Biochemist: The target is dephospho-CoA kinase from Actinomycetota: MRGPVTIAVTGPFASGKSTLVHLLGELPGSETASADEIVHHLLKNDPRTISRIVEHFGENVLGPDGIDRKALGREVFGDAEALRDLEEILHPLVRTETDRRIEASGAETFVVEIPLLFETGRGEDFDYTVAVTVPEERRRTWAEERGVDEAALRAIEARQFTGEEKARRADVVVQNDADLDKLKEQAERLRRMISQERGSHGDHR

The starting design is a 71-residue minibinder: QEADLDLTEAERRTLRMTREERIAARAARGDGPDTPEARIIALLQLIFGDPDDSPELRRAFLAYLERLQRQ

In silico complex, binder last:
Amino acid sequence: MRGPVTIAVTGPFASGKSTLVHLLGELPGSETASADEIVHHLLKNDPRTISRIVEHFGENVLGPDGIDRKALGREVFGDAEALRDLEEILHPLVRTETDRRIEASGAETFVVEIPLLFETGRGEDFDYTVAVTVPEERRRTWAEERGVDEAALRAIEARQFTGEEKARRADVVVQNDADLDKLKEQAERLRRMISQERGSHGDHR
Amino acid sequence: QEADLDLTEAERRTLRMTREERIAARAARGDGPDTPEARIIALLQLIFGDPDDSPELRRAFLAYLERLQRQ
């Protein structure tokens, strides 16, 4: 049996990409994951991840529920070598866990939220790539509501592709420029389009 | 048919492609370089960029990003 059809969803900070992933996940035959949830899961629950991080950074980063992210931040912020070491520990583990979930899934579609999909060269890992766009004024408002002002937003964006650049690279663009009902319709449309292709490829022998 | 009427021309073209054709088309549009710096920033955003985290952790993360931008 072939595994699920895999869909990566990306977009700029505060674009609504997590909402689109949630809406796709509510559809029958879908399973979802997010890259940040996978990282948090590994830090909290995975004995191998925890052991490697504690061996490298010391027991001070260990809390009652796995790796204490605040303590980890104190060890790595401002230390380029420590950040490189942490990335080298986590990168392969995150990829392995993502692949494990996809391979174990019985779903027809598997949707993964990945904010820096194209910047890290992962666009080739998925059957479909989707970029969410959002009007800039709405994005700034949502970022500010989350405590991220214009200067902080600029710092985040300085090291990644713009929303327009992400949109040009993706297979499908979903414009989050209206209300939640419109976004839900787009999620349903995207799923129908993908199901039609899967049926087309699998219907004939 | 109703789904086809709602699709952009580019989306229709993409859906008719095979997986290999879609990957080739993405590559022609260009990815950024896969650098250690890009992977580190991606990781930092994943670990520390959750808007639902404590205000202190979020502030420390954003302050660090602002310092990197000035360098």

Where does it sit?

Structural biologist: The binder's first two helices lie along a stretch that includes the target's acidic E124, D127 and D171. Helices 3 and 4 meet hydrophobic target residues such as V39, F77, L86 and I156, with charged neighbors. All structures and binding effects here come from computation, not measurement.

Biochemist: Should E11Q be avoided?

Structural biologist: Not necessarily; it's predicted to be neutral. In helix 1, both glutamate and glutamine rest against the target's V172. The amide adds a hydrogen bond to the backbone of target V173, to no evident advantage, so the starting design stays.

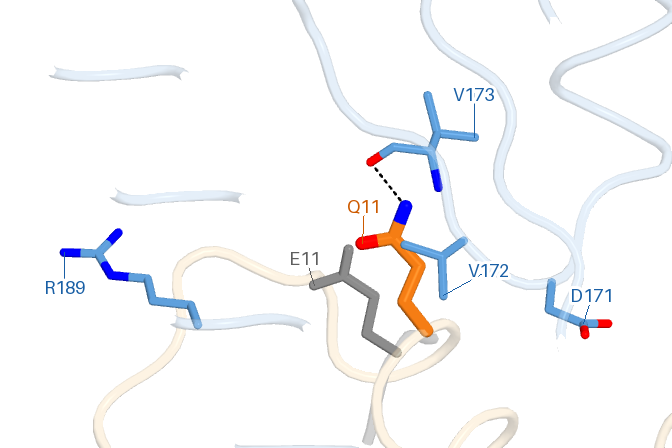
E11Q beside target D171, V172, V173 and R189, with the old side chain gray, the new one orange and target residues blue. Throughout, dashed lines are the polar contacts of just the one model drawn; only those that persist from model to model count as bonds in the text.

Biochemist: Is binding lost with D50E and E56K together?

Structural biologist: No, the predictions preserve it. Lengthening the binder's loop residue 50 trades contact with target H40 for contact with target D36, but leaves two negative charges close together. In helix 4, E56 only grazes target K70, and lysine finds no lasting partner. Neither edit is kept.

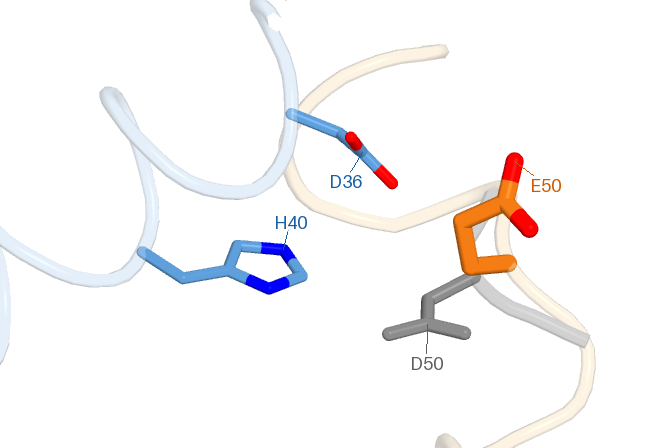
D50E near target D36 and H40.

Biochemist: What would you expect L46D to do to binding, if anything?

Structural biologist: Probably strengthen it, according to the predictions. Leucine in helix 3 touches target A35, D36, V39 and P115, and its backbone hydrogen-bonds to target H40. Aspartate retains all of that except P115. An acid beside target D36 looks unfavorable, though the binder's D50 no longer sits close to that same charge. The contacts don't clearly explain the gain, but this becomes the best design so far.

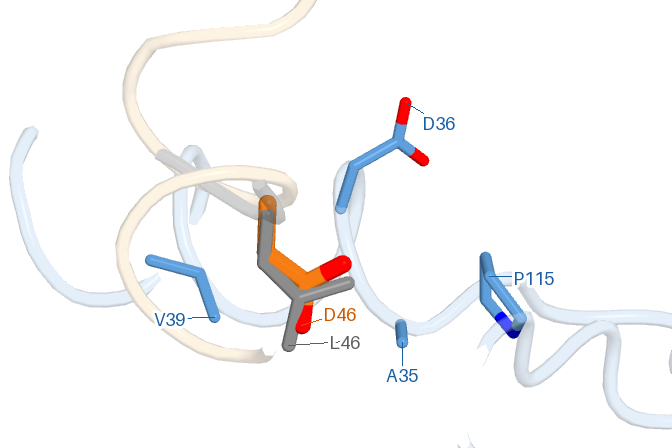
L46D with target A35, D36, V39 and P115.

Biochemist: If E66M were the only difference from the best design so far, would binding remain the same?

Structural biologist: Yes, predicted binding is about the same. Glutamate in helix 4 hardly reaches the target, whereas methionine lies against target A151 and A155. Those small side chains may offer too little surface to matter. E66 stays.

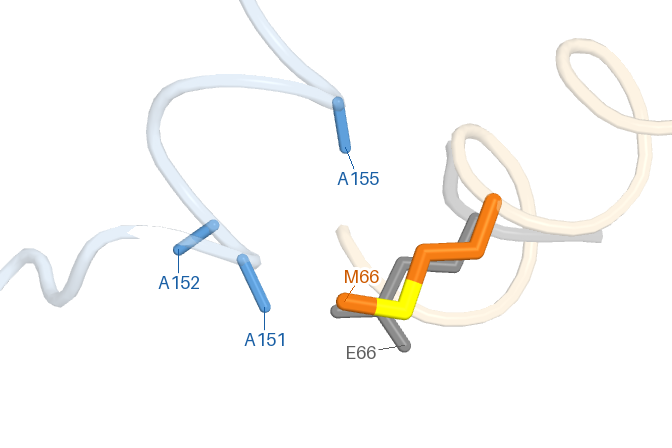
E66M alongside target A151, A152 and A155.

Biochemist: Should I47W be avoided?

Structural biologist: Yes, computed binding drops. This helix 3 isoleucine fits among target V39, L43 and R69, while its backbone hydrogen-bonds to target H40 and R69. Tryptophan reaches further, to target L72 and L86, but both bonds disappear, as does the one from the binder's D46 backbone. The bulky ring probably displaces the end of the helix, so I47 stays.

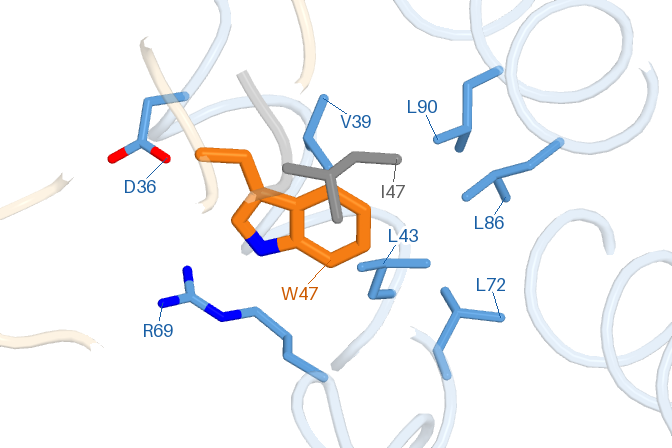
I47W among target V39, L43, R69, L72 and L86.

Biochemist: Is binding lost with F48Y plus L62F?

Structural biologist: No, it's predicted to hold. Tyrosine at the end of helix 3 keeps contact with target F77 and hydrogen-bonds to the backbone of target R69 and G73, but gives up packing against L72 and G73. In helix 4, F62 adds target V148 to the leucine's partners, A152 and I156. Gains and losses may cancel, and neither edit carries forward.

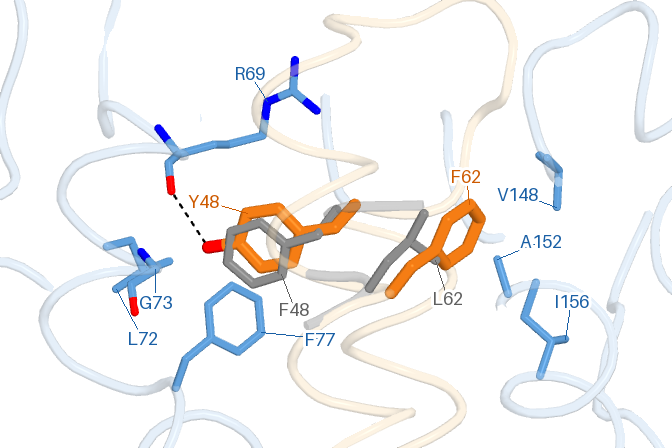
F48Y and L62F with target R69, L72, G73, F77, V148, A152 and I156.

Biochemist: What would you expect from L43Y?

Structural biologist: Weaker predicted binding. The binder's L43, in helix 3, nestles against target L86, E87 and L90. Tyrosine touches target V39 and hydrogen-bonds to target H91, but leaves both leucines. I infer that a polar bond is poor compensation for that hydrophobic fit. The leucine stays.

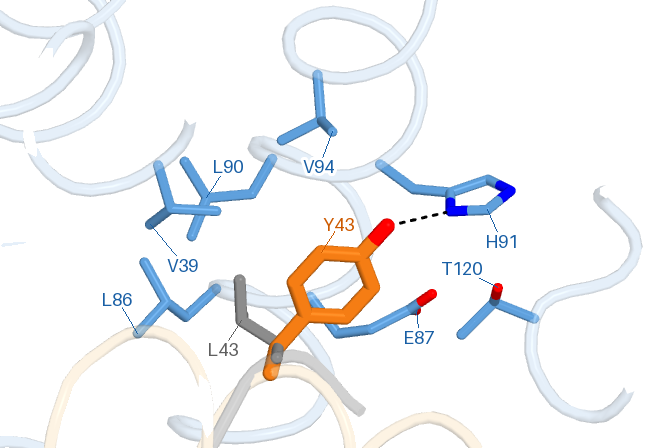
L43Y amid target V39, L86, E87, L90 and H91.

Biochemist: With R26K and D53N as the only differences, would binding remain the same?

Structural biologist: No, it's expected to decrease. From helix 2, R26 hydrogen-bonds to target T129 and the backbone of target G123, F126 and D127, and forms a salt bridge with target D171. Lysine keeps the bridge but, lacking arginine's broad array of donors, loses G123 and T129. In the binder's loop, N53 replaces a salt bridge to target R69 with a hydrogen bond. The binder also shifts position. Either edit could be responsible, and both are dropped.

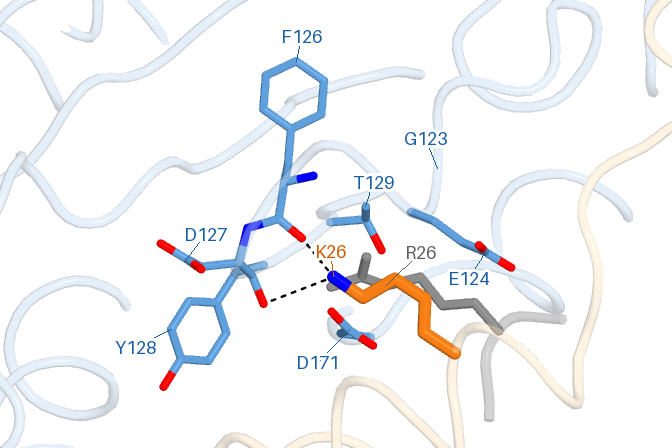
R26K with target G123, F126, D127, T129 and D171.

Biochemist: Should R19E be avoided?

Structural biologist: Not necessarily; modelled binding hardly changes. This helix 2 residue goes from a salt bridge with target D127 to facing it with a like charge. New contacts from the binder's D31 to target F118, G121 and G123 may compensate. R19 is retained.

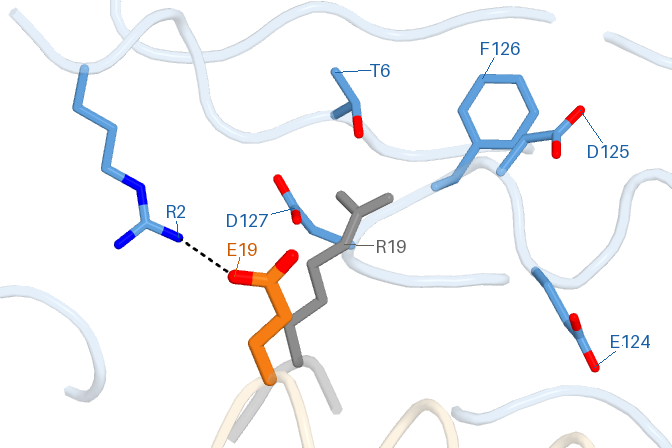
R19E near target E124, D125, F126 and D127.

Biochemist: Is binding lost with A27R and F61Y?

Structural biologist: No, the prediction is a gain. Alanine in helix 2 has no stable partner, while arginine reaches target E124 to form a salt bridge. In helix 4, either ring at position 61 leans on target F77. The new charge pair is a plausible cause, but neither edit is tested alone. Both join the best design so far.

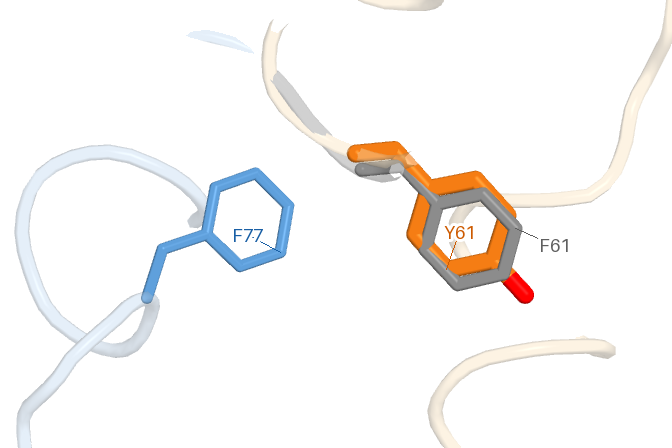
F61Y beside target F77.

Biochemist: How would you expect D34G to affect binding?

Structural biologist: It's predicted to strengthen it. Aspartate in the loop before helix 3 rests on target T120, whereas glycine only skims target E119, T120 and G121. Removing a negative charge near E119, or letting the loop bend more freely, may help. The binder's R19 also gains hydrogen bonds to the backbone of target E124 and D125. G34 is carried forward.

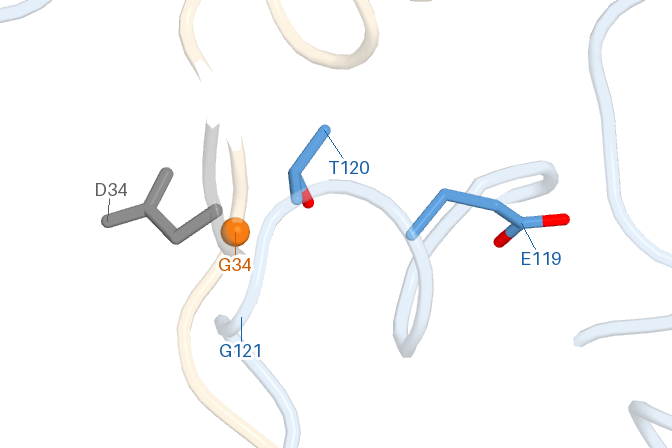
D34G next to target E119, T120 and G121.

Biochemist: If only R29F and L62F were added, would binding remain the same?

Structural biologist: No, it's computed to fall. R29 in helix 2 hydrogen-bonds to the backbone of target R168, R169 and A170 and pairs with target D171. Phenylalanine can do neither and merely touches R169. F62 again adds target V148. Since L62F appears in an earlier neutral pair, I suspect R29F, though this design doesn't isolate it. Neither is kept.

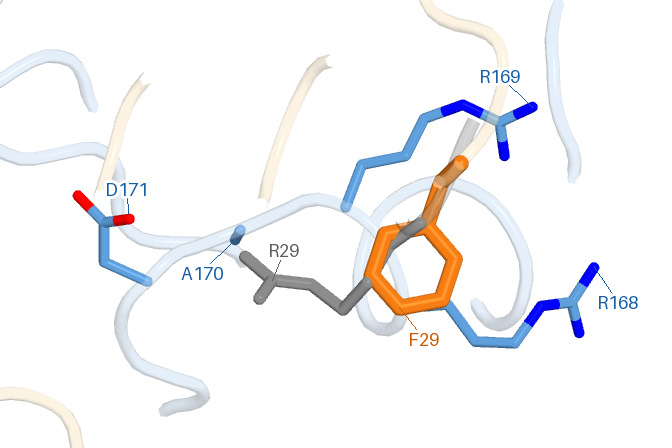
R29F with target R168, R169, A170 and D171.

Biochemist: Should the pair D31L and R39E be avoided?

Structural biologist: Not necessarily; it comes out neutral in the predictions. The binder's loop residue 31 switches from target F118 to E124. In helix 3, E39 turns a salt bridge with target E87 into a like-charge encounter, but hydrogen-bonds to target H91. That bond, and a new backbone bond between binder G34 and target E119, may offset the cost. The best design so far is unchanged.

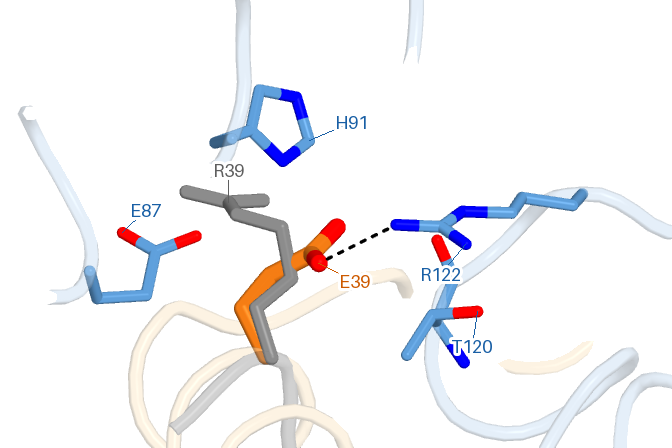
R39E near target E87, H91, T120 and R122.

Biochemist: Is binding lost with R58F?

Structural biologist: No, predicted binding improves. In the best design so far, this helix 4 arginine only brushes target V148 and I156. Phenylalanine settles against both, and a nonpolar ring plausibly suits them better than a charge. Elsewhere, binder E2 and D50 gain salt bridges to target R189 and R146, respectively, although binder Y61 leaves target F77. The edit is kept.

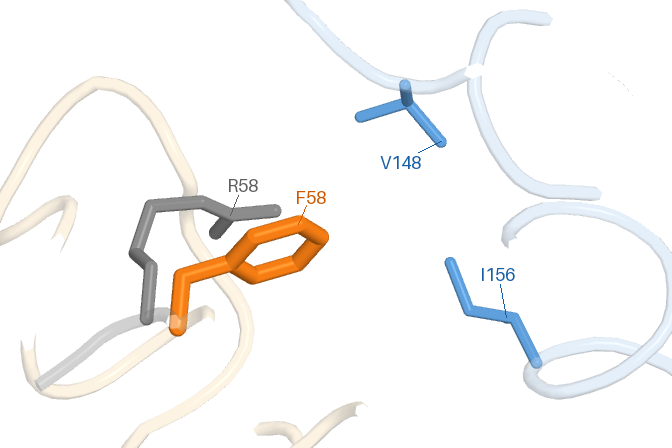
R58F beside target V148 and I156.

Biochemist: What would you expect R29A to do?

Structural biologist: Weaken binding, the predictions say. Alanine makes just a hydrogen bond from its own backbone to target R168, giving up the arginine's side-chain bonds and its bridge to target D171. Because this edit stands alone, it supports the inference that R29's polar network matters. Arginine stays.

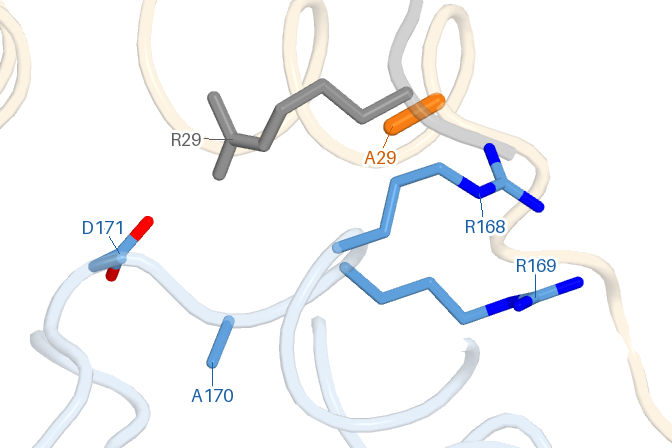
R29A with target R168, R169, A170 and D171.

Biochemist: Which design is best overall?

Structural biologist: The one combining A27R, D34G, L46D, R58F and F61Y. It is predicted to bind far better than the start, with a confidently modelled interface: QEADLDLTEAERRTLRMTREERIAARRARGDGPGTPEARIIALLQDIFGDPDDSPELFRAYLAYLERLQRQ

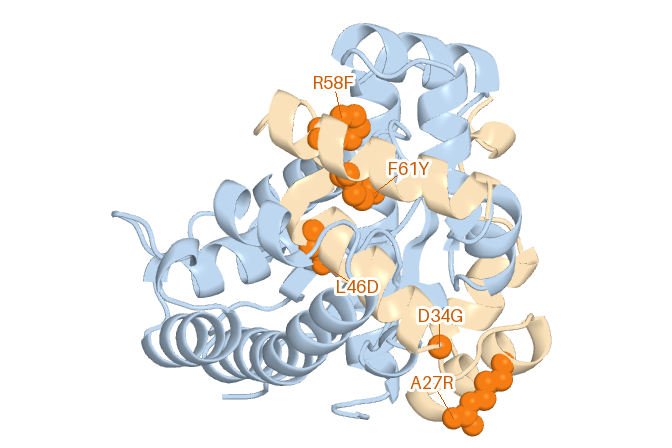
The final complex, with the target pale blue, the binder pale orange and side chains that differ from the start as orange spheres.

Biochemist: What does this target want from a binder?

Structural biologist: The predictions favor arginines on helix 2, where binder positions 26 and 29 both engage the target's backbone and D171. The evidence is cleanest for R29. Support for R26, and for R27 opposite target E124, comes from paired edits.

In helix 3, they favor leucine at 43 and isoleucine at 47 against the hydrophobic surface around target V39 and L86. They also favor phenylalanine at binder 58 against target V148 and I156, glycine at binder 34 and, for unclear reasons, aspartate at binder 46.

They argue against large aromatics at binder 43 or 47, and against nonpolar replacements for R29. Extra contacts alone, as at binder 11 and 66, bring no predicted benefit.